User: The target is the AsnC/Lrp ligand binding domain-containing transcription regulator from a Candidatus Bathyarchaeota archaeon.

Target sequence: MASAFVVIKVENREVEKVYADLVALSEVTEAHVIDGIYEVFLLVSTETMSAIEELVQKQIEQIEGVISTLTLIILDPDSKSTSEEIPLATAI

Starting nanobody, numbered sequentially: DVQLVESGGGLVQPGGSLRLSCAASESSLSSYNMAWYRQGPGEQRELVAVIFIGGAAQYADSVKGRFTISRDNAKNMVYLLMSNLRPEDTAVYYCNRGSRGPWGQGTQVTVSS

The predicted pose of the binder on its target:
Amino acid sequence: MASAFVVIKVENREVEKVYADLVALSEVTEAHVIDGIYEVFLLVSTETMSAIEELVQKQIEQIEGVISTLTLIILDPDSKSTSEEIPLATAI
Amino acid sequence: DVQLVESGGGLVQPGGSLRLSCAASESSLSSYNMAWYRQGPGEQRELVAVIFIGGAAQYADSVKGRFTISRDNAKNMVYLLMSNLRPEDTAVYYCNRGSRGPWGQGTQVTVSS
Repeated sequence: MASAFVVIKVENREVEKVYADLVALSEVTEAHVIDGIYEVFLLVSTETMSAIEELVQKQIEQIEGVISTLTLIILDPDSKSTSEEIPLATAI
Repeated sequence: DVQLVESGGGLVQPGGSLRLSCAASESSLSSYNMAWYRQGPGEQRELVAVIFIGGAAQYADSVKGRFTISRDNAKNMVYLLMSNLRPEDTAVYYCNRGSRGPWGQGTQVTVSS
């Protein structure tokens, strides 16, 4: 089980539509419209860290109105990490 | 193939309350984020409320404090409790698994004095 925060920059006037598309993804366990540099904050959960990257690149970033994302991987402090296979963050 | 059936709509005066129900016949709703949408005359369908798999809920600004989404996984049901209804809440209301999948017939809510 892998988790991440994903913050999403959305085109003006598209936030409601993008939010609705995001909550349709079963990997999304929380979603909030926020006021700041980014417009939507997600908590996502997947089977593997590579599945987080797939979710972001192939589903979230493909939603019409999404300008960019930032992914913050949540690390389990007790895990023995071999995380060299997966980028820990995606900028822009 | 999931079929969702909405019910509980009707005619109500401003300030009134209604509870909408969403039932599925073939699959467990507990595996999905579930949402209520509405569509007024000549308008696009808009998200009203969502309940996530873990039980958290989120609402459109226009209904915050007045509407409550809930689910009962044992009965395989999702509900929308609507309080302090206003004429602008008049719409056909739909439930769905997010914004995807087939839409049901919906249930008409009419708020009129």

Expert: Every structure and outcome here comes from computational prediction, and none is measured in an assay.

User: Is predicted binding lower or higher after p.Arg97Met in the nanobody?

Expert: Neither; essentially the same. Arg97, in CDR3, only grazes the target's Ala24, and methionine does likewise, so the positive charge seems to matter little. Arg97 stays.

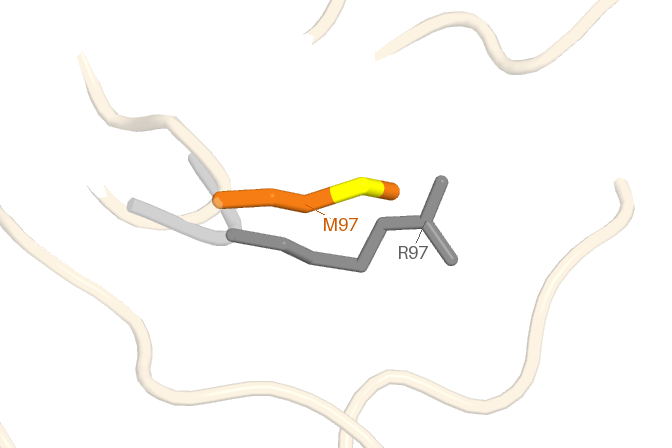
The p.Arg97Met site, with no target residue near enough to draw; close-ups show old side chains in gray, new ones in orange and target residues in blue. Each close-up shows one of several predicted models, with close polar atoms joined by dashes; only those that persist from model to model count as bonds in the text.

User: Is the target expected to be bound less tightly after p.Gly54Pro?

Expert: No, more tightly. Gly54, in CDR2, has no lasting contact, whereas proline rests against Thr29 on a target strand. Its ring adds nonpolar surface and probably stiffens the loop. This mutant becomes the best design so far.

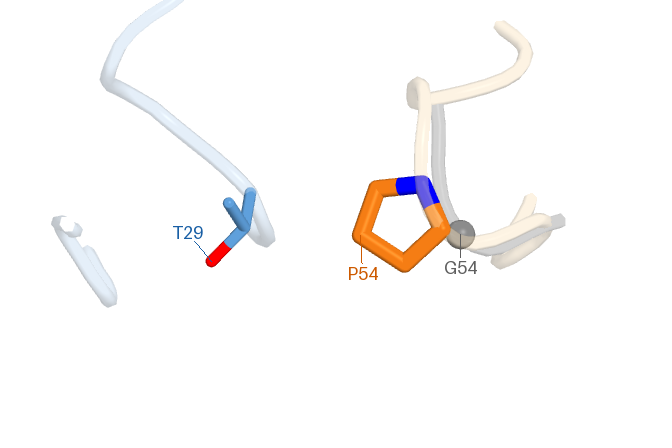
The p.Gly54Pro mutation with the target's Thr29.

User: How does p.Gln58Asn alter the modelled interaction?

Expert: It enhances it. In CDR2, Gln58 hydrogen-bonds to the target's His32. Asparagine, one carbon shorter, bonds instead to the target's Tyr19 and the backbone of its Ala31, so the shorter reach seems to place the amide where it can link helix and strand. The binder's Arg100 also gains a salt bridge to the target's Asp21. Asn58 is kept.

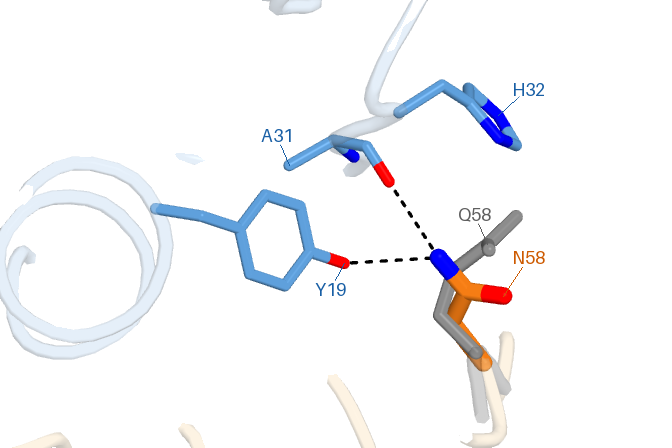
The p.Gln58Asn mutation with the target's Tyr19, Ala31 and His32.

User: With Asn58 in place, is p.Pro54Gly predicted to be harmful or helpful?

Expert: Harmful, apparently. Returning to glycine removes the packing on the target's Thr29, and the binder's Arg100 loses its salt bridge. Proline remains useful alongside Asn58, and stays.

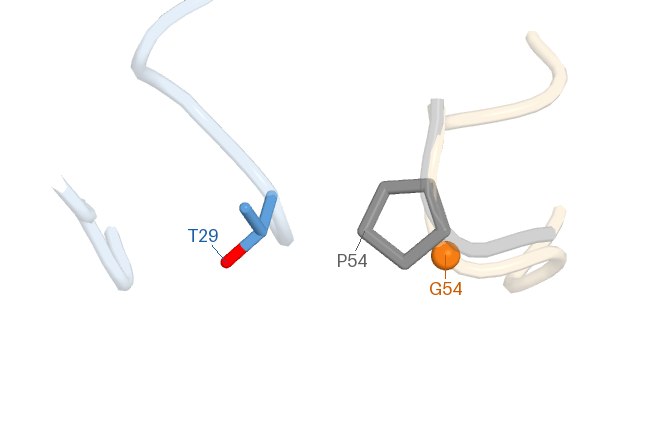
The p.Pro54Gly mutation with the target's Thr29.

User: Is computed binding lower or higher after p.Phe52Tyr?

Expert: Much lower. Phe52, in CDR2, lies against the target's Val23, Val28, Thr29, Glu30 and Ala31, where helix, loop and strand come together. With tyrosine, no reliable complex is predicted. The added hydroxyl may lack room or a hydrogen-bond partner in this snug site. Phe52 stays.

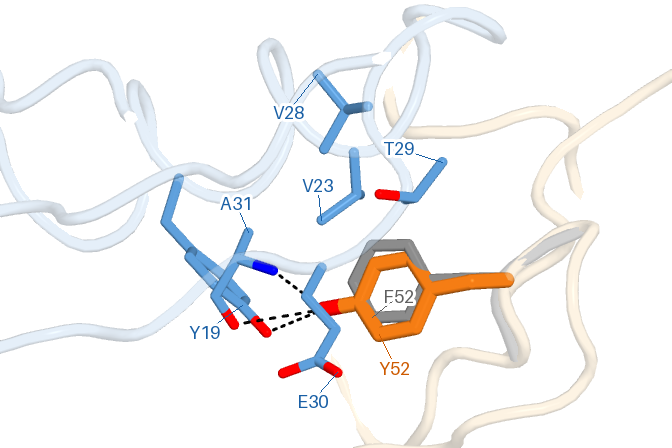
The p.Phe52Tyr mutation with the target's Tyr19, Val23 and Val28 through Ala31.

User: Should we expect the target to be bound less tightly after p.Val50Tyr + p.Pro54Tyr?

Expert: Yes, far less tightly. In CDR2, Val50 normally meets the target's Val23 and Pro54 its Thr29, but this mutant has no trustworthy placement. Large aromatic rings may crowd places that suit compact side chains, though neither mutation can be blamed individually. Both are dropped.

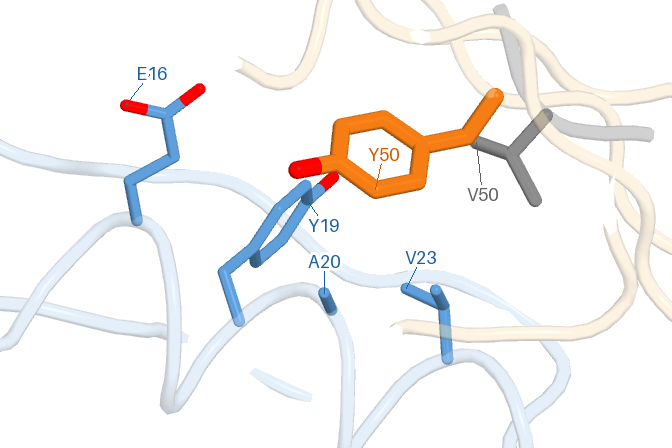
The p.Val50Tyr mutation with the target's Glu16, Tyr19, Ala20 and Val23.

User: What does p.Ser28Pro do to the predicted interaction?

Expert: It leaves it about the same. Neither serine nor proline at this CDR1 position makes a consistent contact, so the ring has nothing on the target to rest against. The binder keeps Ser28.

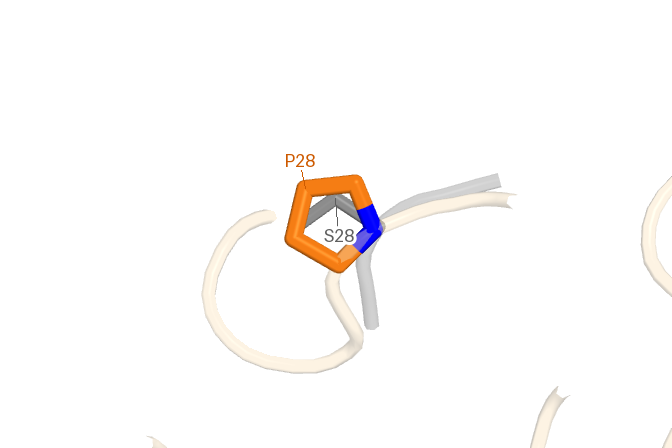
The p.Ser28Pro site, with no target residue close enough to show.

User: Does p.Pro54Asn look harmful or helpful in the predictions?

Expert: Very harmful. Proline sits firmly on the target's Thr29, while asparagine only brushes it. A polar, more flexible residue probably replaces neither the ring's packing nor its rigidity, although the contacts don't explain why the drop exceeds that with glycine. Pro54 stays.

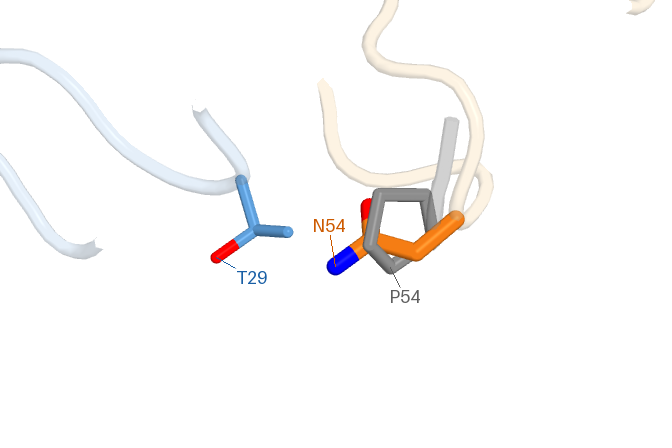
The p.Pro54Asn mutation with the target's Thr29.

User: Is modelled binding lower or higher after p.Ser31Ile + p.Pro54Ser?

Expert: Lower. In CDR1, Ile31 skims the target's Ser26 just as serine does, while Ser54 keeps only a faint touch on the target's Thr29. The binder's Leu47 gains a backbone hydrogen bond to the target's Glu16, but Arg100 loses its salt bridge. Losing proline is the likelier cause, given the other mutants at 54, though this pair doesn't isolate it. Neither is kept.

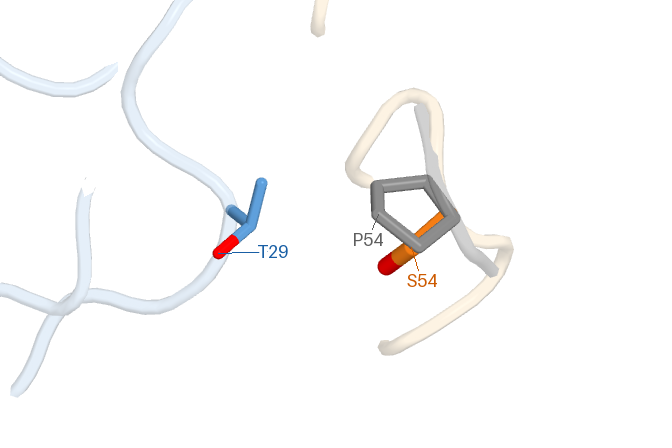
The p.Pro54Ser mutation with the target's Thr29.

User: Is the target predicted to be held less tightly after p.Gly98Met?

Expert: Yes, far less tightly. Gly98, in CDR3, lightly touches Ala20, Val23 and Ala24 on the target's helix, and methionine yields no dependable bound structure. There may be no space for a long side chain, or the loop may need glycine's backbone freedom. Gly98 stays.

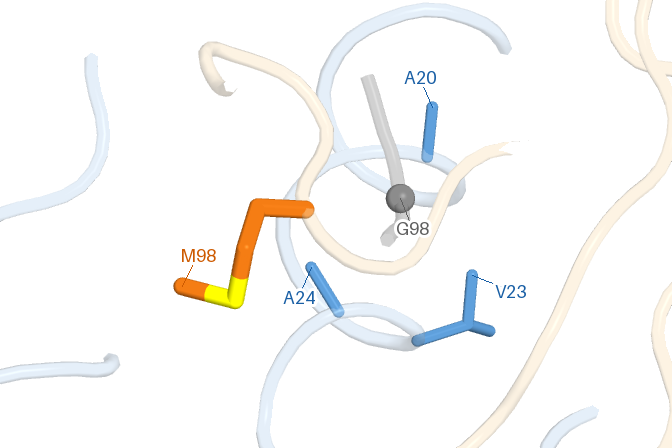
The p.Gly98Met mutation with the target's Ala20, Val23 and Ala24.

User: State how p.Ser99Glu alters the computed interaction.

Expert: It is essentially unaltered. Ser99, in CDR3, lies against the target's Ala20 and hydrogen-bonds to its Asp21. Glutamate instead puts a negative charge near Asp21, and the binder's Arg100 loses its salt bridge. That sounds costly, so these polar contacts may contribute less than they appear to. Ser99 stays for now.

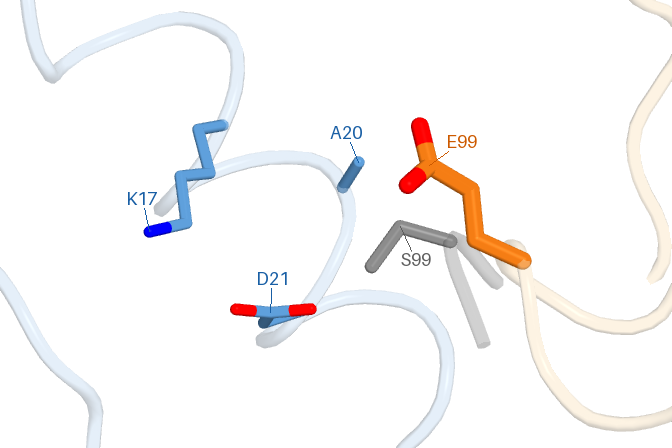
The p.Ser99Glu mutation with the target's Lys17, Ala20 and Asp21.

User: Is p.Phe52Thr expected to be harmful or helpful?

Expert: Severely harmful, apparently. The phenyl ring's broad contact with the target's Val23 and Val28 through Ala31 gives way to an uncertain placement. Threonine is probably too small and polar to fill the site. Together with the tyrosine mutant, this suggests a need for a closely fitting nonpolar ring, so Phe52 stays.

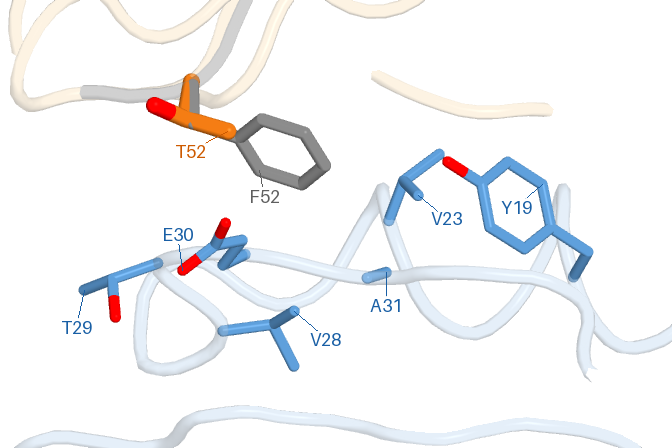
The p.Phe52Thr mutant laid onto the earlier design's pose, with the target's Tyr19, Val23 and Val28 through Ala31.

User: Is predicted binding lower or higher after p.Ser99Pro + p.Arg100Asp?

Expert: Higher. Pro99 gives up serine's hydrogen bond but packs against both Ala20 and Asp21 of the target. Asp100 replaces the salt bridge to Asp21 with a nearby like charge, which would ordinarily repel. Proline's packing and a stiffer CDR3 may outweigh that, but the two contributions can't be separated. Both enter the best design so far.

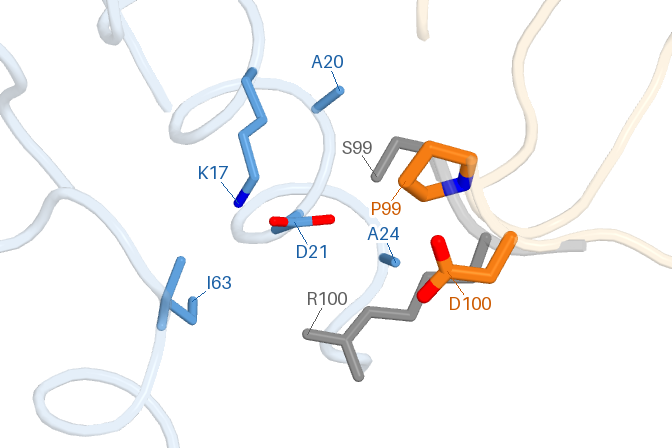
The p.Ser99Pro + p.Arg100Asp mutations with the target's Lys17, Ala20, Asp21, Ala24 and Ile63.

User: Will the target be bound less tightly after p.Ala57Thr + p.Gly101Ala, according to the predictions?

Expert: No, more tightly. Neither position 57 in CDR2 nor 101 in CDR3 holds a steady contact before or after, so contacts don't explain the gain. An effect on loop shape is possible, from either mutation or both. The pair is carried forward.

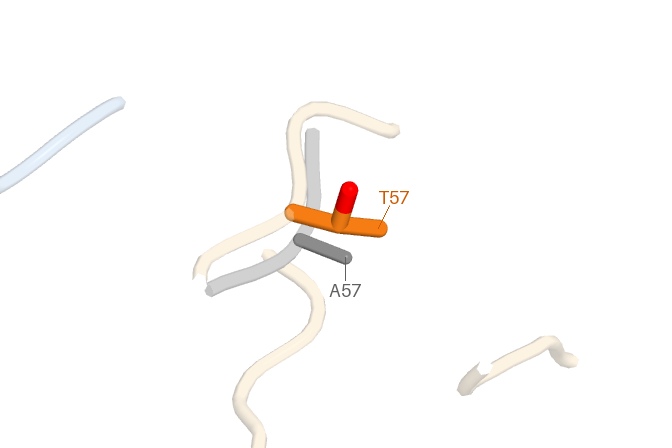
The p.Ala57Thr site, with no target residue near enough to draw.

User: How does p.Ser31Leu change the modelled interaction?

Expert: Hardly at all. Like serine, leucine only grazes Ser26 in the target's loop, so the extra hydrophobic surface seems to find little to cover. Ser31 stays in the binder.

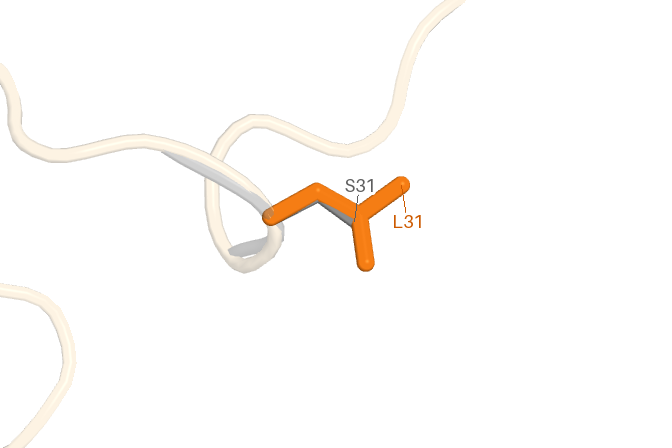
The p.Ser31Leu site, with no target residue in drawing range.

User: Is p.Asn58Leu + p.Pro99Arg computed to be harmful or helpful?

Expert: Very harmful, apparently, with no credible complex emerging. Leucine's side chain cannot make Asn58's hydrogen bonds to the target's Tyr19 and Ala31, and arginine removes the proline ring from the target's Ala20 and Asp21. Either could be responsible, and offering Asp21 a positive charge doesn't rescue the pair. Both are dropped.

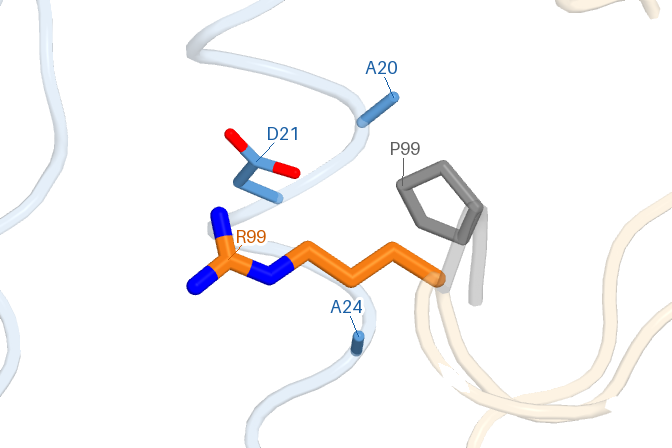
The p.Pro99Arg mutation laid onto the earlier design's pose, with the target's Ala20, Asp21 and Ala24.

User: Is expected binding lower or higher after p.Asn33Tyr + p.Phe52Leu?

Expert: Much lower. Asn33, in CDR1, hydrogen-bonds to the target's backbone at Val23, Leu25 and Val28, just where the helix ends, and Phe52 packs nearby. The mutant cannot be placed with confidence. Tyrosine probably can't reproduce the small amide's bonds, and leucine may underfill the ring's site, but their shares are unknown. Neither is kept.

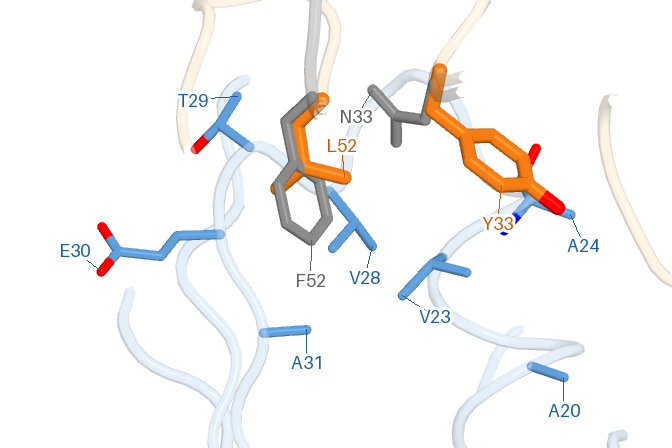
The p.Asn33Tyr + p.Phe52Leu mutant laid onto the earlier design's pose, with the target's Ala20, Val23, Ala24 and Val28 through Ala31.

User: Is the target modelled as less tightly bound after p.Asn33Arg + p.Asn58Gln?

Expert: Yes, far less tightly. Both asparagines normally bond to the target's backbone, and without them no reliable arrangement appears. Earlier designs dock with Gln58, so suspicion falls mainly on Arg33, which may be too long for its site, though it isn't tested alone. Both asparagines stay.

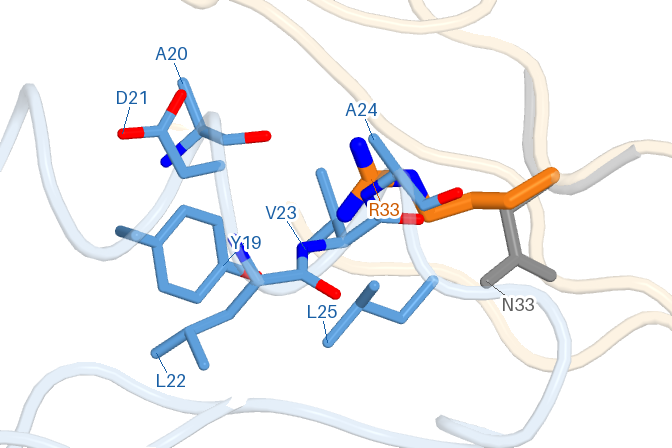
The p.Asn33Arg mutation laid onto the earlier design's pose, with the target's Tyr19 through Leu25.

User: State how p.Ser31Glu alters the predicted interaction.

Expert: It leaves it essentially unaltered. Glutamate, like serine and leucine, just brushes the target's Ser26. This peripheral position seems indifferent to added charge or bulk, and the binder keeps Ser31.

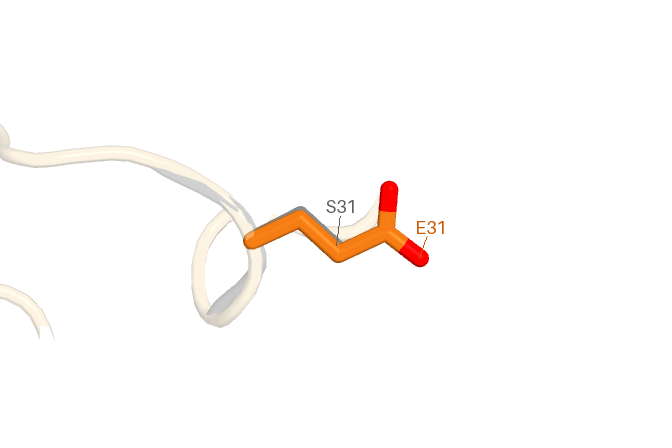
The p.Ser31Glu site, with no target residue close enough to show.

User: Which design is best overall?

Expert: The one carrying p.Gly54Pro + p.Ala57Thr + p.Gln58Asn + p.Ser99Pro + p.Arg100Asp + p.Gly101Ala. It is predicted to bind far better than the starting nanobody, with a confidently modelled interface.

Final sequence: DVQLVESGGGLVQPGGSLRLSCAASESSLSSYNMAWYRQGPGEQRELVAVIFIPGATNYADSVKGRFTISRDNAKNMVYLLMSNLRPEDTAVYYCNRGPDAPWGQGTQVTVSS

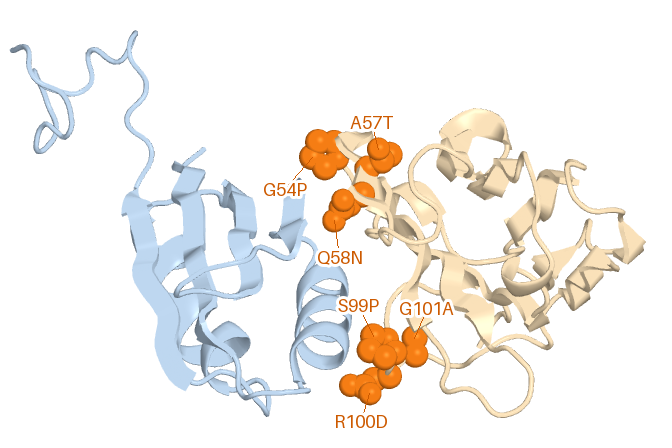
The whole final complex, with the target in pale blue, the binder in pale orange and side chains that differ from the start as orange spheres.

User: What does this target want from a binder?

Expert: The predictions favor close-fitting nonpolar side chains and short amides, arranged over the target's helix, loop and strand from Tyr19 to Ala31. The binder's Phe52 covers the central patch from Val23 to Ala31. Val50 meets the target's Val23, and framework Leu47 its Tyr19 and Ala20, while Ile53 and Ala56 touch its Ser26 and Glu30. Asn33 bonds to the target's backbone at the helix end, and Asn58 links its Tyr19 and Ala31.

They also favor proline at binder position 54, against the target's Thr29, and leaving glycine at 98. Pro99 with Asp100, and Thr57 with Ala101, are supported only as pairs. A salt bridge to the target's Asp21 appears dispensable, and the single mutations at binder positions 28, 31 and 97 make little difference.

The predictions argue against a polar or smaller residue at 52, replacing Pro54 and adding bulk at 98. Larger residues at 33 and 50, and leucine at 58, also look risky, although that evidence comes only from double mutants.